# Nanobody design against a bacterial plasmid stabilization protein

The target is a bacterial plasmid stabilization protein, possibly a single domain of it. The binding site lies mainly on helices, where hydrophobic side chains sit among acidic ones, with a few strand and loop residues alongside.

Target sequence: MNRSFRPEPEASVELEHAALWYEHERPGLGAEFLDAIDATLDRIAQWPDAAPRVGGLPSDVPARRAPVSGFPYHIAYLVMPAAIRILAFAHDNREPGYWFSRVKG

Starting nanobody (VHH, 117 residues): QVQLVESGGGLVQAGGSLRLSCAASGISLSRYVLAWYRQDPGKQRALVARIITRRIAVYDDSVKGRFTISRDNAKNTVHLQMNSLKPEDTAVYYCNAQLLPSDEEYWGQGTQVTVSS

Co-folded model of the target and the binder:
Amino acid sequence: MNRSFRPEPEASVELEHAALWYEHERPGLGAEFLDAIDATLDRIAQWPDAAPRVGGLPSDVPARRAPVSGFPYHIAYLVMPAAIRILAFAHDNREPGYWFSRVKG
Amino acid sequence: QVQLVESGGGLVQAGGSLRLSCAASGISLSRYVLAWYRQDPGKQRALVARIITRRIAVYDDSVKGRFTISRDNAKNTVHLQMNSLKPEDTAVYYCNAQLLPSDEEYWGQGTQVTVSS
């Protein structure tokens, strides 16, 4: 695997908060959520260009979003030469584009 | 009886490498967020690296690009690969496992890392 994942600080906070929320709903559900996140990240690592582009960003910011199977989440990411930036672990019902300012990090 | 046992510490010249390992018994690490902390004399333990999932890790700014945390759930271990070591990396390093979202948390006994100039 040639690229590492580099999560934005805000994305890491989102991930831990979501896992906490699911674990509170039912013991073990947080772990199931994190497993689904890893499965999605495995697919991103293998086929980084397969997921749909995110609209509403400048043309030189080719961010993509990948759905998380079994949960109302998607992973927003940007492929770099040596890394894949994770911009958001975003709940599907959040305002589209709430994370756009993170692309500058 | 849960135990986390660190190994791999020692004395190394500046610019060298060490690989810290932490083996767990009494729990399955697969359900835990895993971390390495360091402690300087007279100070509180400070986060060095945390691995949330197999793919997602966060690092203190001072070690980014030099240290890599990894987990091996099949072997019930977590590792810290420490490259390009500097004298300021000298500290006792502790393995930590925390079950999200609970306060269930375990610590190892610590392993000394000493980097000579």

Numbering is sequential along each chain and follows no antibody scheme. All structures and binding effects here are computed and would need experiments to confirm them. Each design makes substitutions in the working design, the best nanobody so far, and is compared with it.

## 1. I52->R + I56->F

Both positions are in CDR2. I52 rests against target L15 and E16, and I56 against target P7, L15, L41 and F89. The design is predicted to bind much more weakly and is dropped. It has no reliable pose, so its contacts are unknown. Added charge and bulk may suit this largely hydrophobic patch poorly, but the two effects cannot be separated.

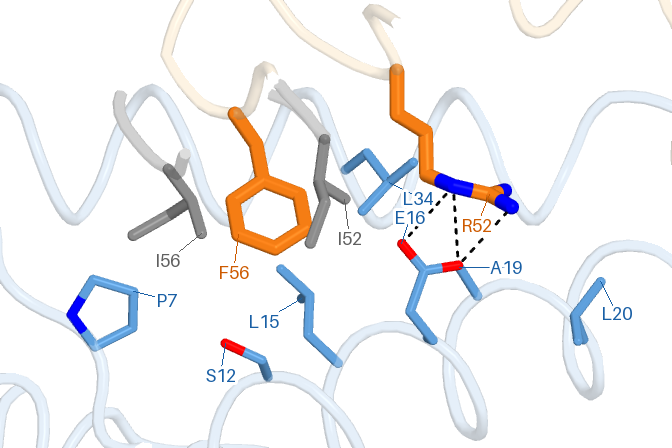
I52->R and I56->F near target P7, L15, E16 and L34, with old side chains gray, new ones orange and target residues blue. Here and below, any dashes link polar atoms that lie close in one sampled model; a bond that most other predictions lack is treated as absent in the text.

## 2. L100->F

L100, in CDR3, only grazes target E16 and E23. Predicted binding is about the same with phenylalanine, so leucine stays. The ring lies against target E16, A19, L20 and L34. There seems to be room for a larger hydrophobic group, though the extra contact brings no evident benefit.

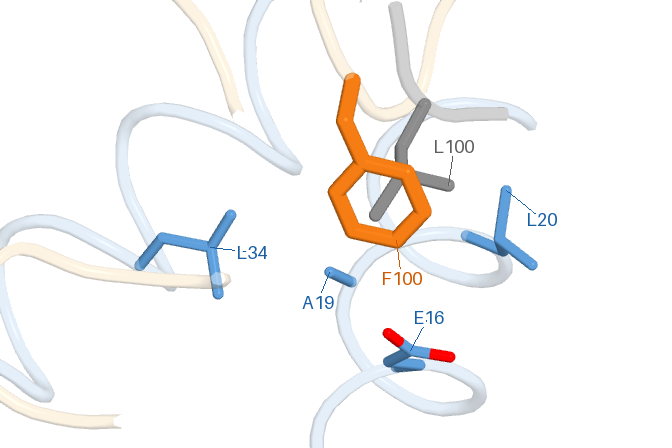
L100->F with target E16, A19, L20 and L34.

## 3. R55->N

In CDR2, R55 lies against target F5, D38, L41 and D42, with a backbone hydrogen bond to D38 and a salt bridge to D42. The substitution leaves predicted binding essentially unchanged and is not kept. Asparagine retains the backbone bond, touches F5 and L41, and hydrogen-bonds to both aspartates. Neutral hydrogen bonds can apparently stand in for the charge pair.

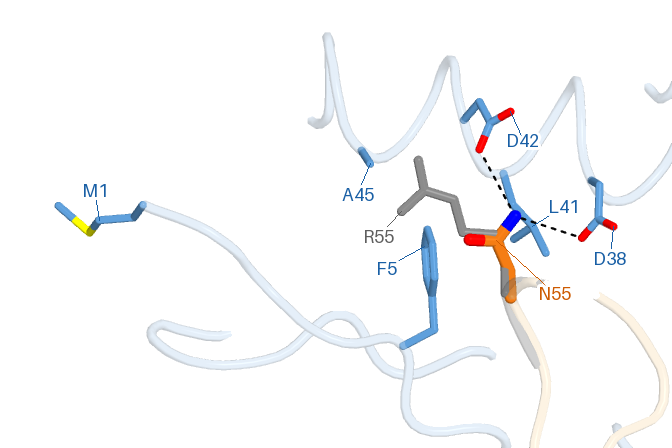
R55->N with target F5, D38, L41 and D42.

## 4. S30->R

S30, in CDR1, makes no lasting contact with the target. With arginine, the nanobody is predicted to bind more tightly, and this becomes the working design. R30 lies against target A31 and forms a salt bridge with target D35, while binder I52 gains contact with target L34. The long, positive side chain probably helps by reaching an acid that serine cannot.

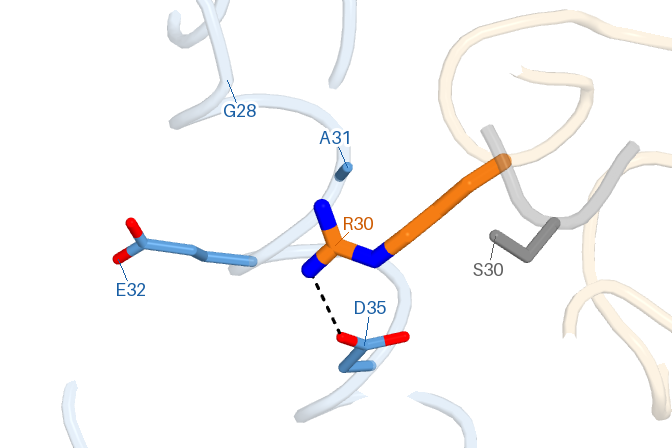
S30->R with target G28, A31, E32 and D35.

## 5. R55->H

R55 sits among target F5, D38, L41 and D42, forming a salt bridge with the last. Histidine makes no appreciable difference to predicted binding, and the working design stands. H55 keeps the contacts with F5, D38 and L41 and the backbone bond to D38, and it hydrogen-bonds to D42. Binder R30 loses contact with target A31. As with asparagine, a polar partner for D42 seems sufficient.

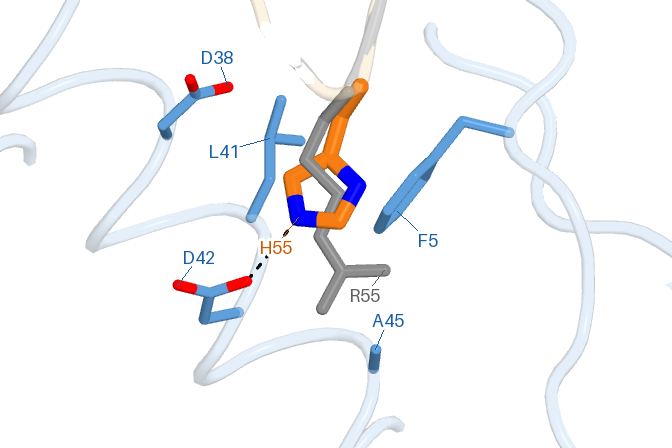
R55->H with target F5, D38, L41 and D42.

## 6. R50->N + A57->Y

In CDR2, R50 forms a salt bridge with target E16, and A57 brushes target P7. Together the substitutions are predicted to impair binding severely, and both are discarded. N50 hardly reaches E16, and Y57 still only brushes P7. Binder R54 gains contact with target D38, but in CDR1, R30 loses target A31 and D35, and R31 loses its salt bridge to target E23. These distant losses suggest a shifted binding pose, which cannot be assigned to either substitution alone.

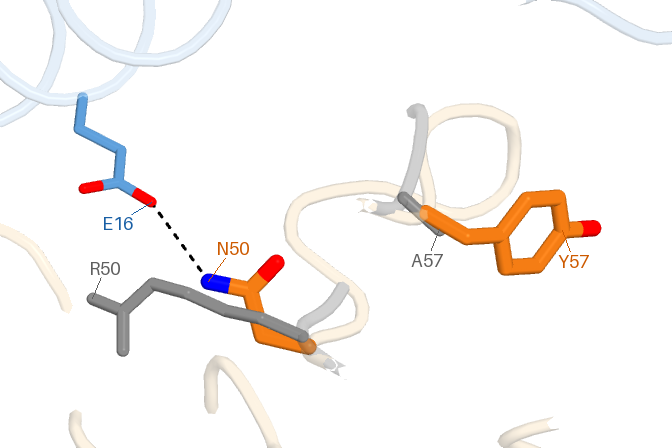
R50->N and A57->Y with target E16.

## 7. R31->D + L100->Y

R31, in CDR1, pairs with target E23, while L100 in the working design lies against target E16, A19 and L20. This design is predicted to bind more weakly and is set aside. D31 has no stable contact, and Y100 touches only L20. Binder R30 loses target A31 and D35, and I52 loses target L34, although R54 gains contact with target D38. Reversing the charge near E23 is a plausible cause, but the tyrosine may contribute too.

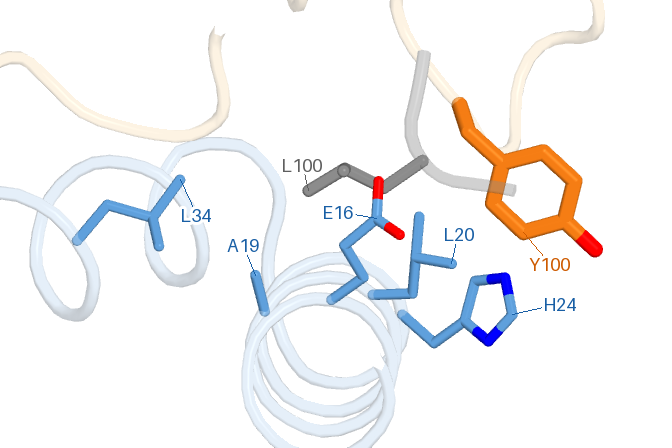
L100->Y with target E16, A19, L20, H24 and L34.

## 8. V33->I

V33, in CDR1, is at the edge of contact with target E16. Predicted binding holds steady with isoleucine, so valine remains. The extra carbon lets I33 settle against E16, apparently too small a gain to matter by itself.

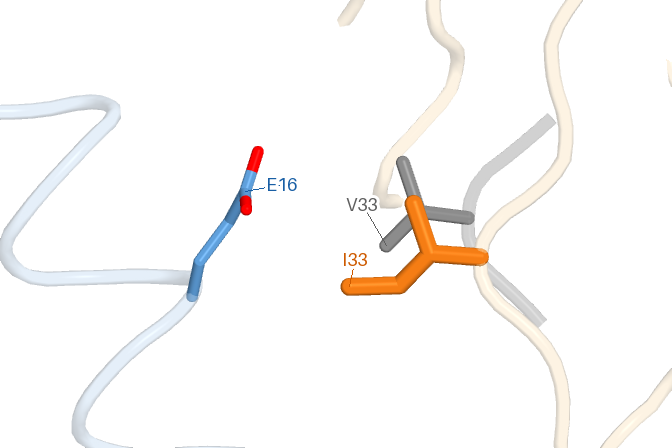
V33->I with target E16.

## 9. I52->N + R54->A

I52 contacts target L15, E16 and L34. Its CDR2 neighbor R54 makes a backbone hydrogen bond to target D38 and a salt bridge to target D42. The pair is predicted to impair binding greatly and is not adopted. No dependable pose emerges. Both designs that place a polar residue at 52 fare badly, hinting that the target's leucines need a hydrophobic partner, though each carries a second substitution.

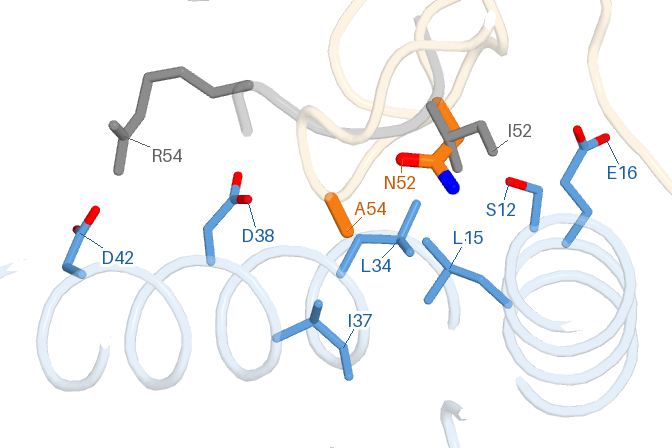
I52->N and R54->A, overlaid on the earlier design's pose, with target L15, E16, L34, D38 and D42.

## 10. T53->S + P101->G

T53, in CDR2, touches target L34 and D38 and hydrogen-bonds to D38. P101, in CDR3, rests on target L20. The combination is predicted to improve binding, and both substitutions enter the working design. S53 keeps the L34 contact and the hydrogen bond, while G101 only skims target L20 and H24. Binder R54 gains contact with D38, and L100 with target G30. Smaller residues and a more flexible CDR3 may let the neighbors settle closer, but neither substitution is tested alone.

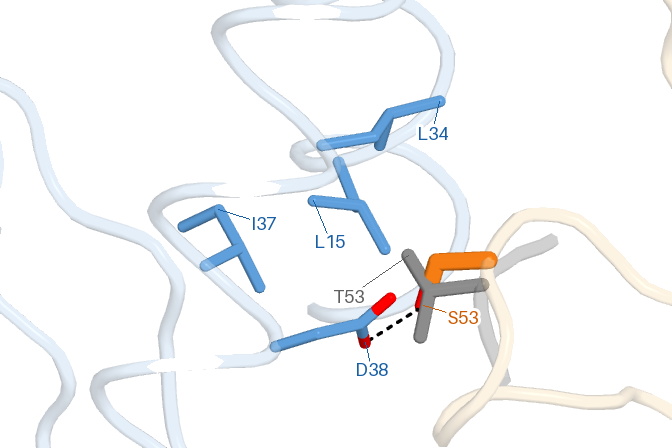
T53->S with target L15, L34, I37 and D38.

## 11. R30->M

R30 touches target A31 and forms a salt bridge with target D35. The methionine version is predicted to bind more weakly, so arginine is retained. M30 makes no persistent contact. Methionine is long but uncharged, which suggests that arginine's advantage over serine depends on its charge and not merely its reach.

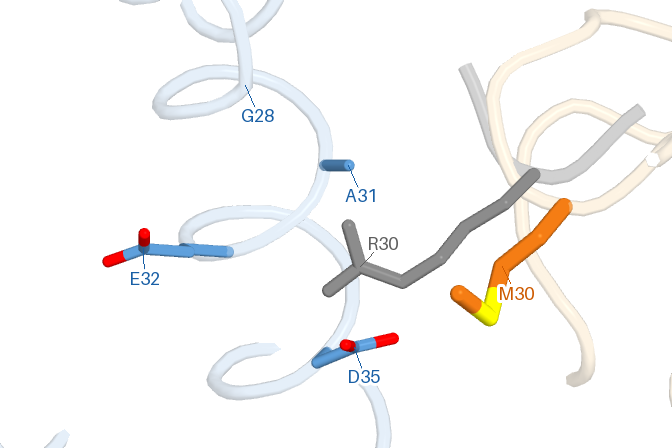
R30->M with target G28, A31, E32 and D35.

## 12. R50->P

R50 forms a salt bridge with target E16. With proline, predicted binding stays about level, and the working design is unchanged. P50 has no steady contact with the target, so this salt bridge appears dispensable. Its loss alone is therefore unlikely to explain design 6, where A57->Y or an effect specific to asparagine may be responsible.

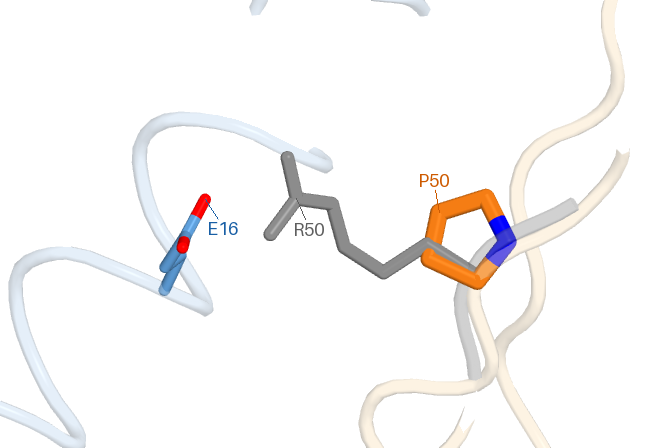
R50->P with target E16.

## 13. V33->I + R55->H

V33 barely reaches target E16. R55 contacts target F5, D38 and L41, with its backbone bond to D38 and its salt bridge to D42. The resulting nanobody is predicted to bind more tightly and becomes the working design. I33 rests against E16, and H55 replaces the salt bridge with a hydrogen bond while keeping the other contacts. Each substitution is neutral alone in an earlier working design. Small gains may add up, or depend on S53 and G101; the contacts do not settle this.

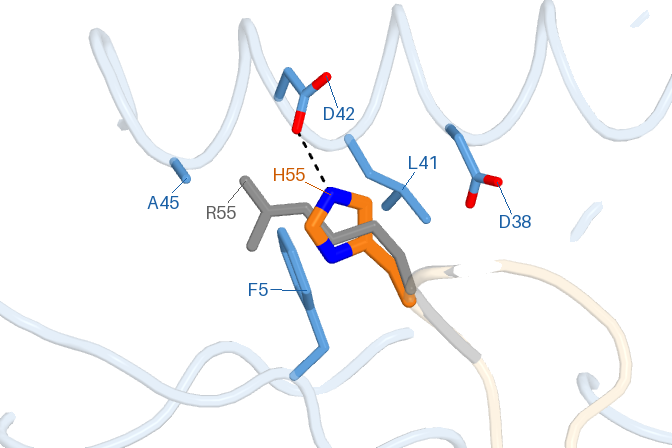
R55->H with target F5, D38, L41, D42 and A45.

## 14. Y32->F + R54->V

Y32, in CDR1, has no regular target contact. R54 lies against target D38, bonds to it through the backbone and forms a salt bridge with target D42. Predicted binding is much the same, and neither substitution is carried forward. F32 also stays clear of the target, and V54 retains only the backbone bond. The arginine side chain seems to add little, perhaps because binder H55 also engages D42.

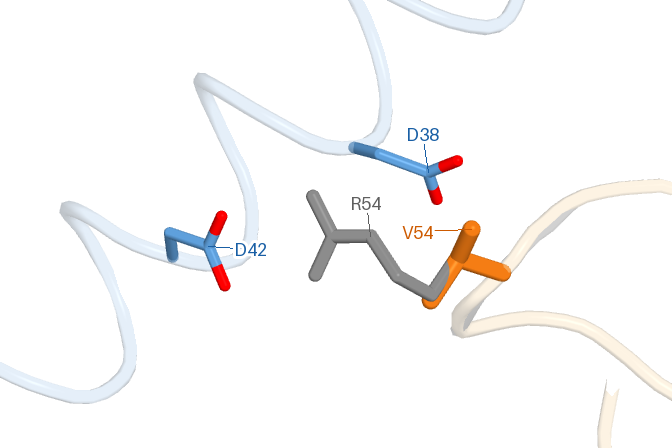
R54->V with target D38 and D42.

## 15. S53->Y

S53 touches target L34 and hydrogen-bonds to target D38. Tyrosine is predicted to impair binding sharply, and serine stays. Y53 lies against both residues but lacks the hydrogen bond. Three more interactions disappear: binder R31 with target E23, I33 with target E16, and the R54 backbone bond to D38. The ring is probably too large for a space that accepts serine or threonine, and displaces the surrounding loops.

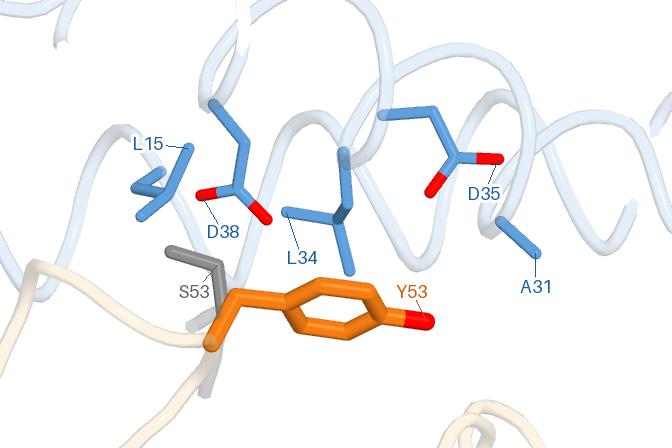
S53->Y with target L15, A31, L34, D35 and D38.

## 16. R54->V

R54 engages target D38 through packing and a backbone bond, and target D42 through a salt bridge. Valine alone has no clear effect on predicted binding and is not kept. Only the backbone bond remains, as in design 14. This tolerance points toward I52->N as the likelier problem in design 9, although alanine at 54 is never tested alone.

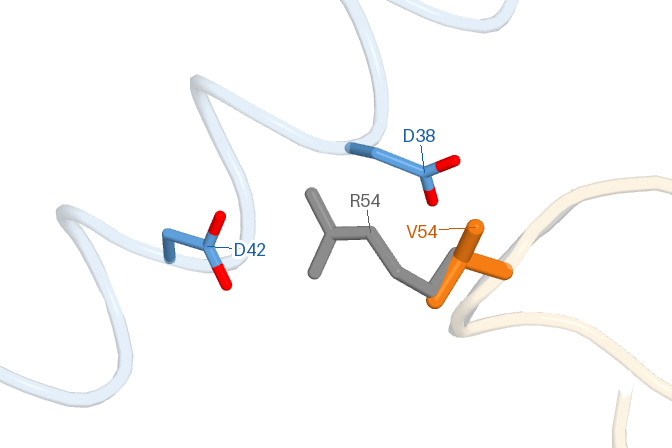
R54->V beside target D38 and D42.

## 17. Q98->E

Q98, in CDR3, has no sustained contact with the target. The design is predicted to bind about as well as before, and glutamine remains. E98 makes no steady contact either, so its negative charge is probably too far from the target's acids to matter.

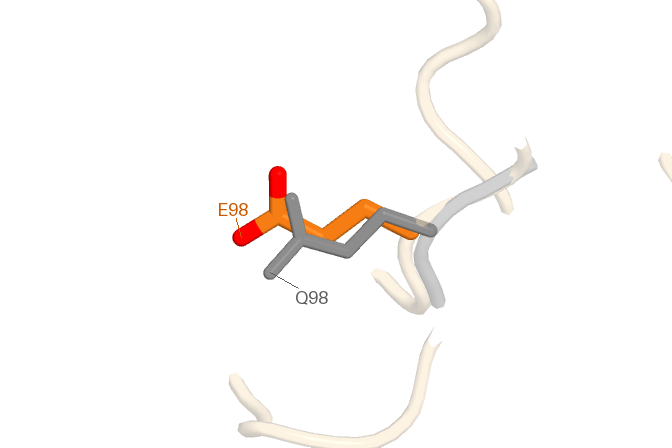
Q98->E, with no target residue close enough to be drawn.

## 18. L100->E

L100 now lies against target A19, L20, E23 and G30. Glutamate is predicted to impair binding and is rejected. E100 keeps only the L20 contact, and binder I33 loses target E16, while I52 picks up target S12. A carboxylate likely fits poorly on a nonpolar patch flanked by E16 and E23, where leucine and phenylalanine are both accepted.

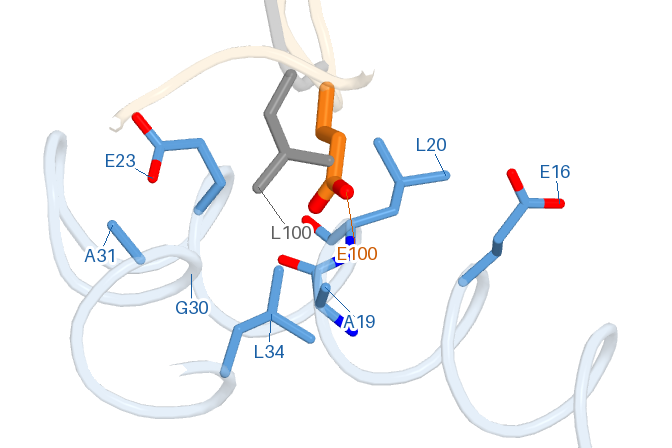
L100->E with target E16, A19, L20, E23 and G30.

## The final design

The best nanobody is design 13, which carries S30->R + V33->I + T53->S + R55->H + P101->G. It is predicted to bind much more tightly than the starting nanobody, and its interface is modelled with confidence.

Final sequence: QVQLVESGGGLVQAGGSLRLSCAASGISLRRYILAWYRQDPGKQRALVARIISRHIAVYDDSVKGRFTISRDNAKNTVHLQMNSLKPEDTAVYYCNAQLLGSDEEYWGQGTQVTVSS

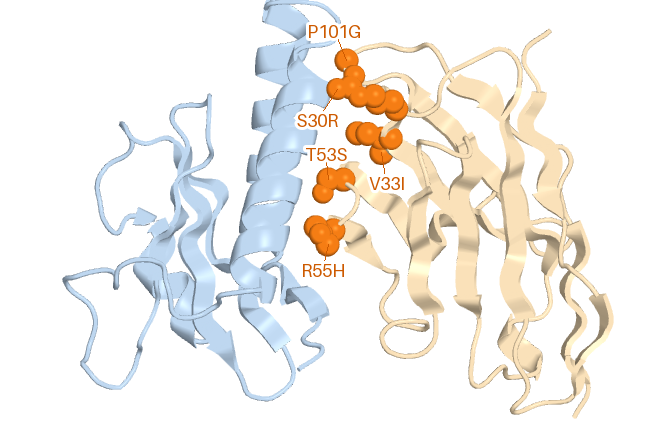
The whole final complex, with the target pale blue, the binder pale orange and side chains that differ from the start as orange spheres.

## What this target wants from a binder

The predictions favor a hydrophobic center in CDR2, with I52 against target L15 and L34 and I56 against target P7, L15, L41 and F89. Between them, position 53 suits a small hydroxyl side chain that bonds to target D38, and the backbone at 54 and 55 bonds to the same aspartate. Position 55 accepts arginine, asparagine or histidine as a partner for target D42.

In CDR1, the predictions favor arginine at 30, facing target D35, and less certainly at 31, facing target E23. The salt bridges from binder R50 and R54 appear optional. In CDR3, position 100 suits leucine or phenylalanine against target A19 and L20. The benefits of I33 with H55, and of S53 with G101, are seen only in pairs.

The clearest things to avoid are a bulky ring at 53, an acid at 100 and loss of the positive charge at 30. Evidence from paired substitutions also counts, less firmly, against polar residues at 52, an acid at 31 and aromatic rings at 56 or 57.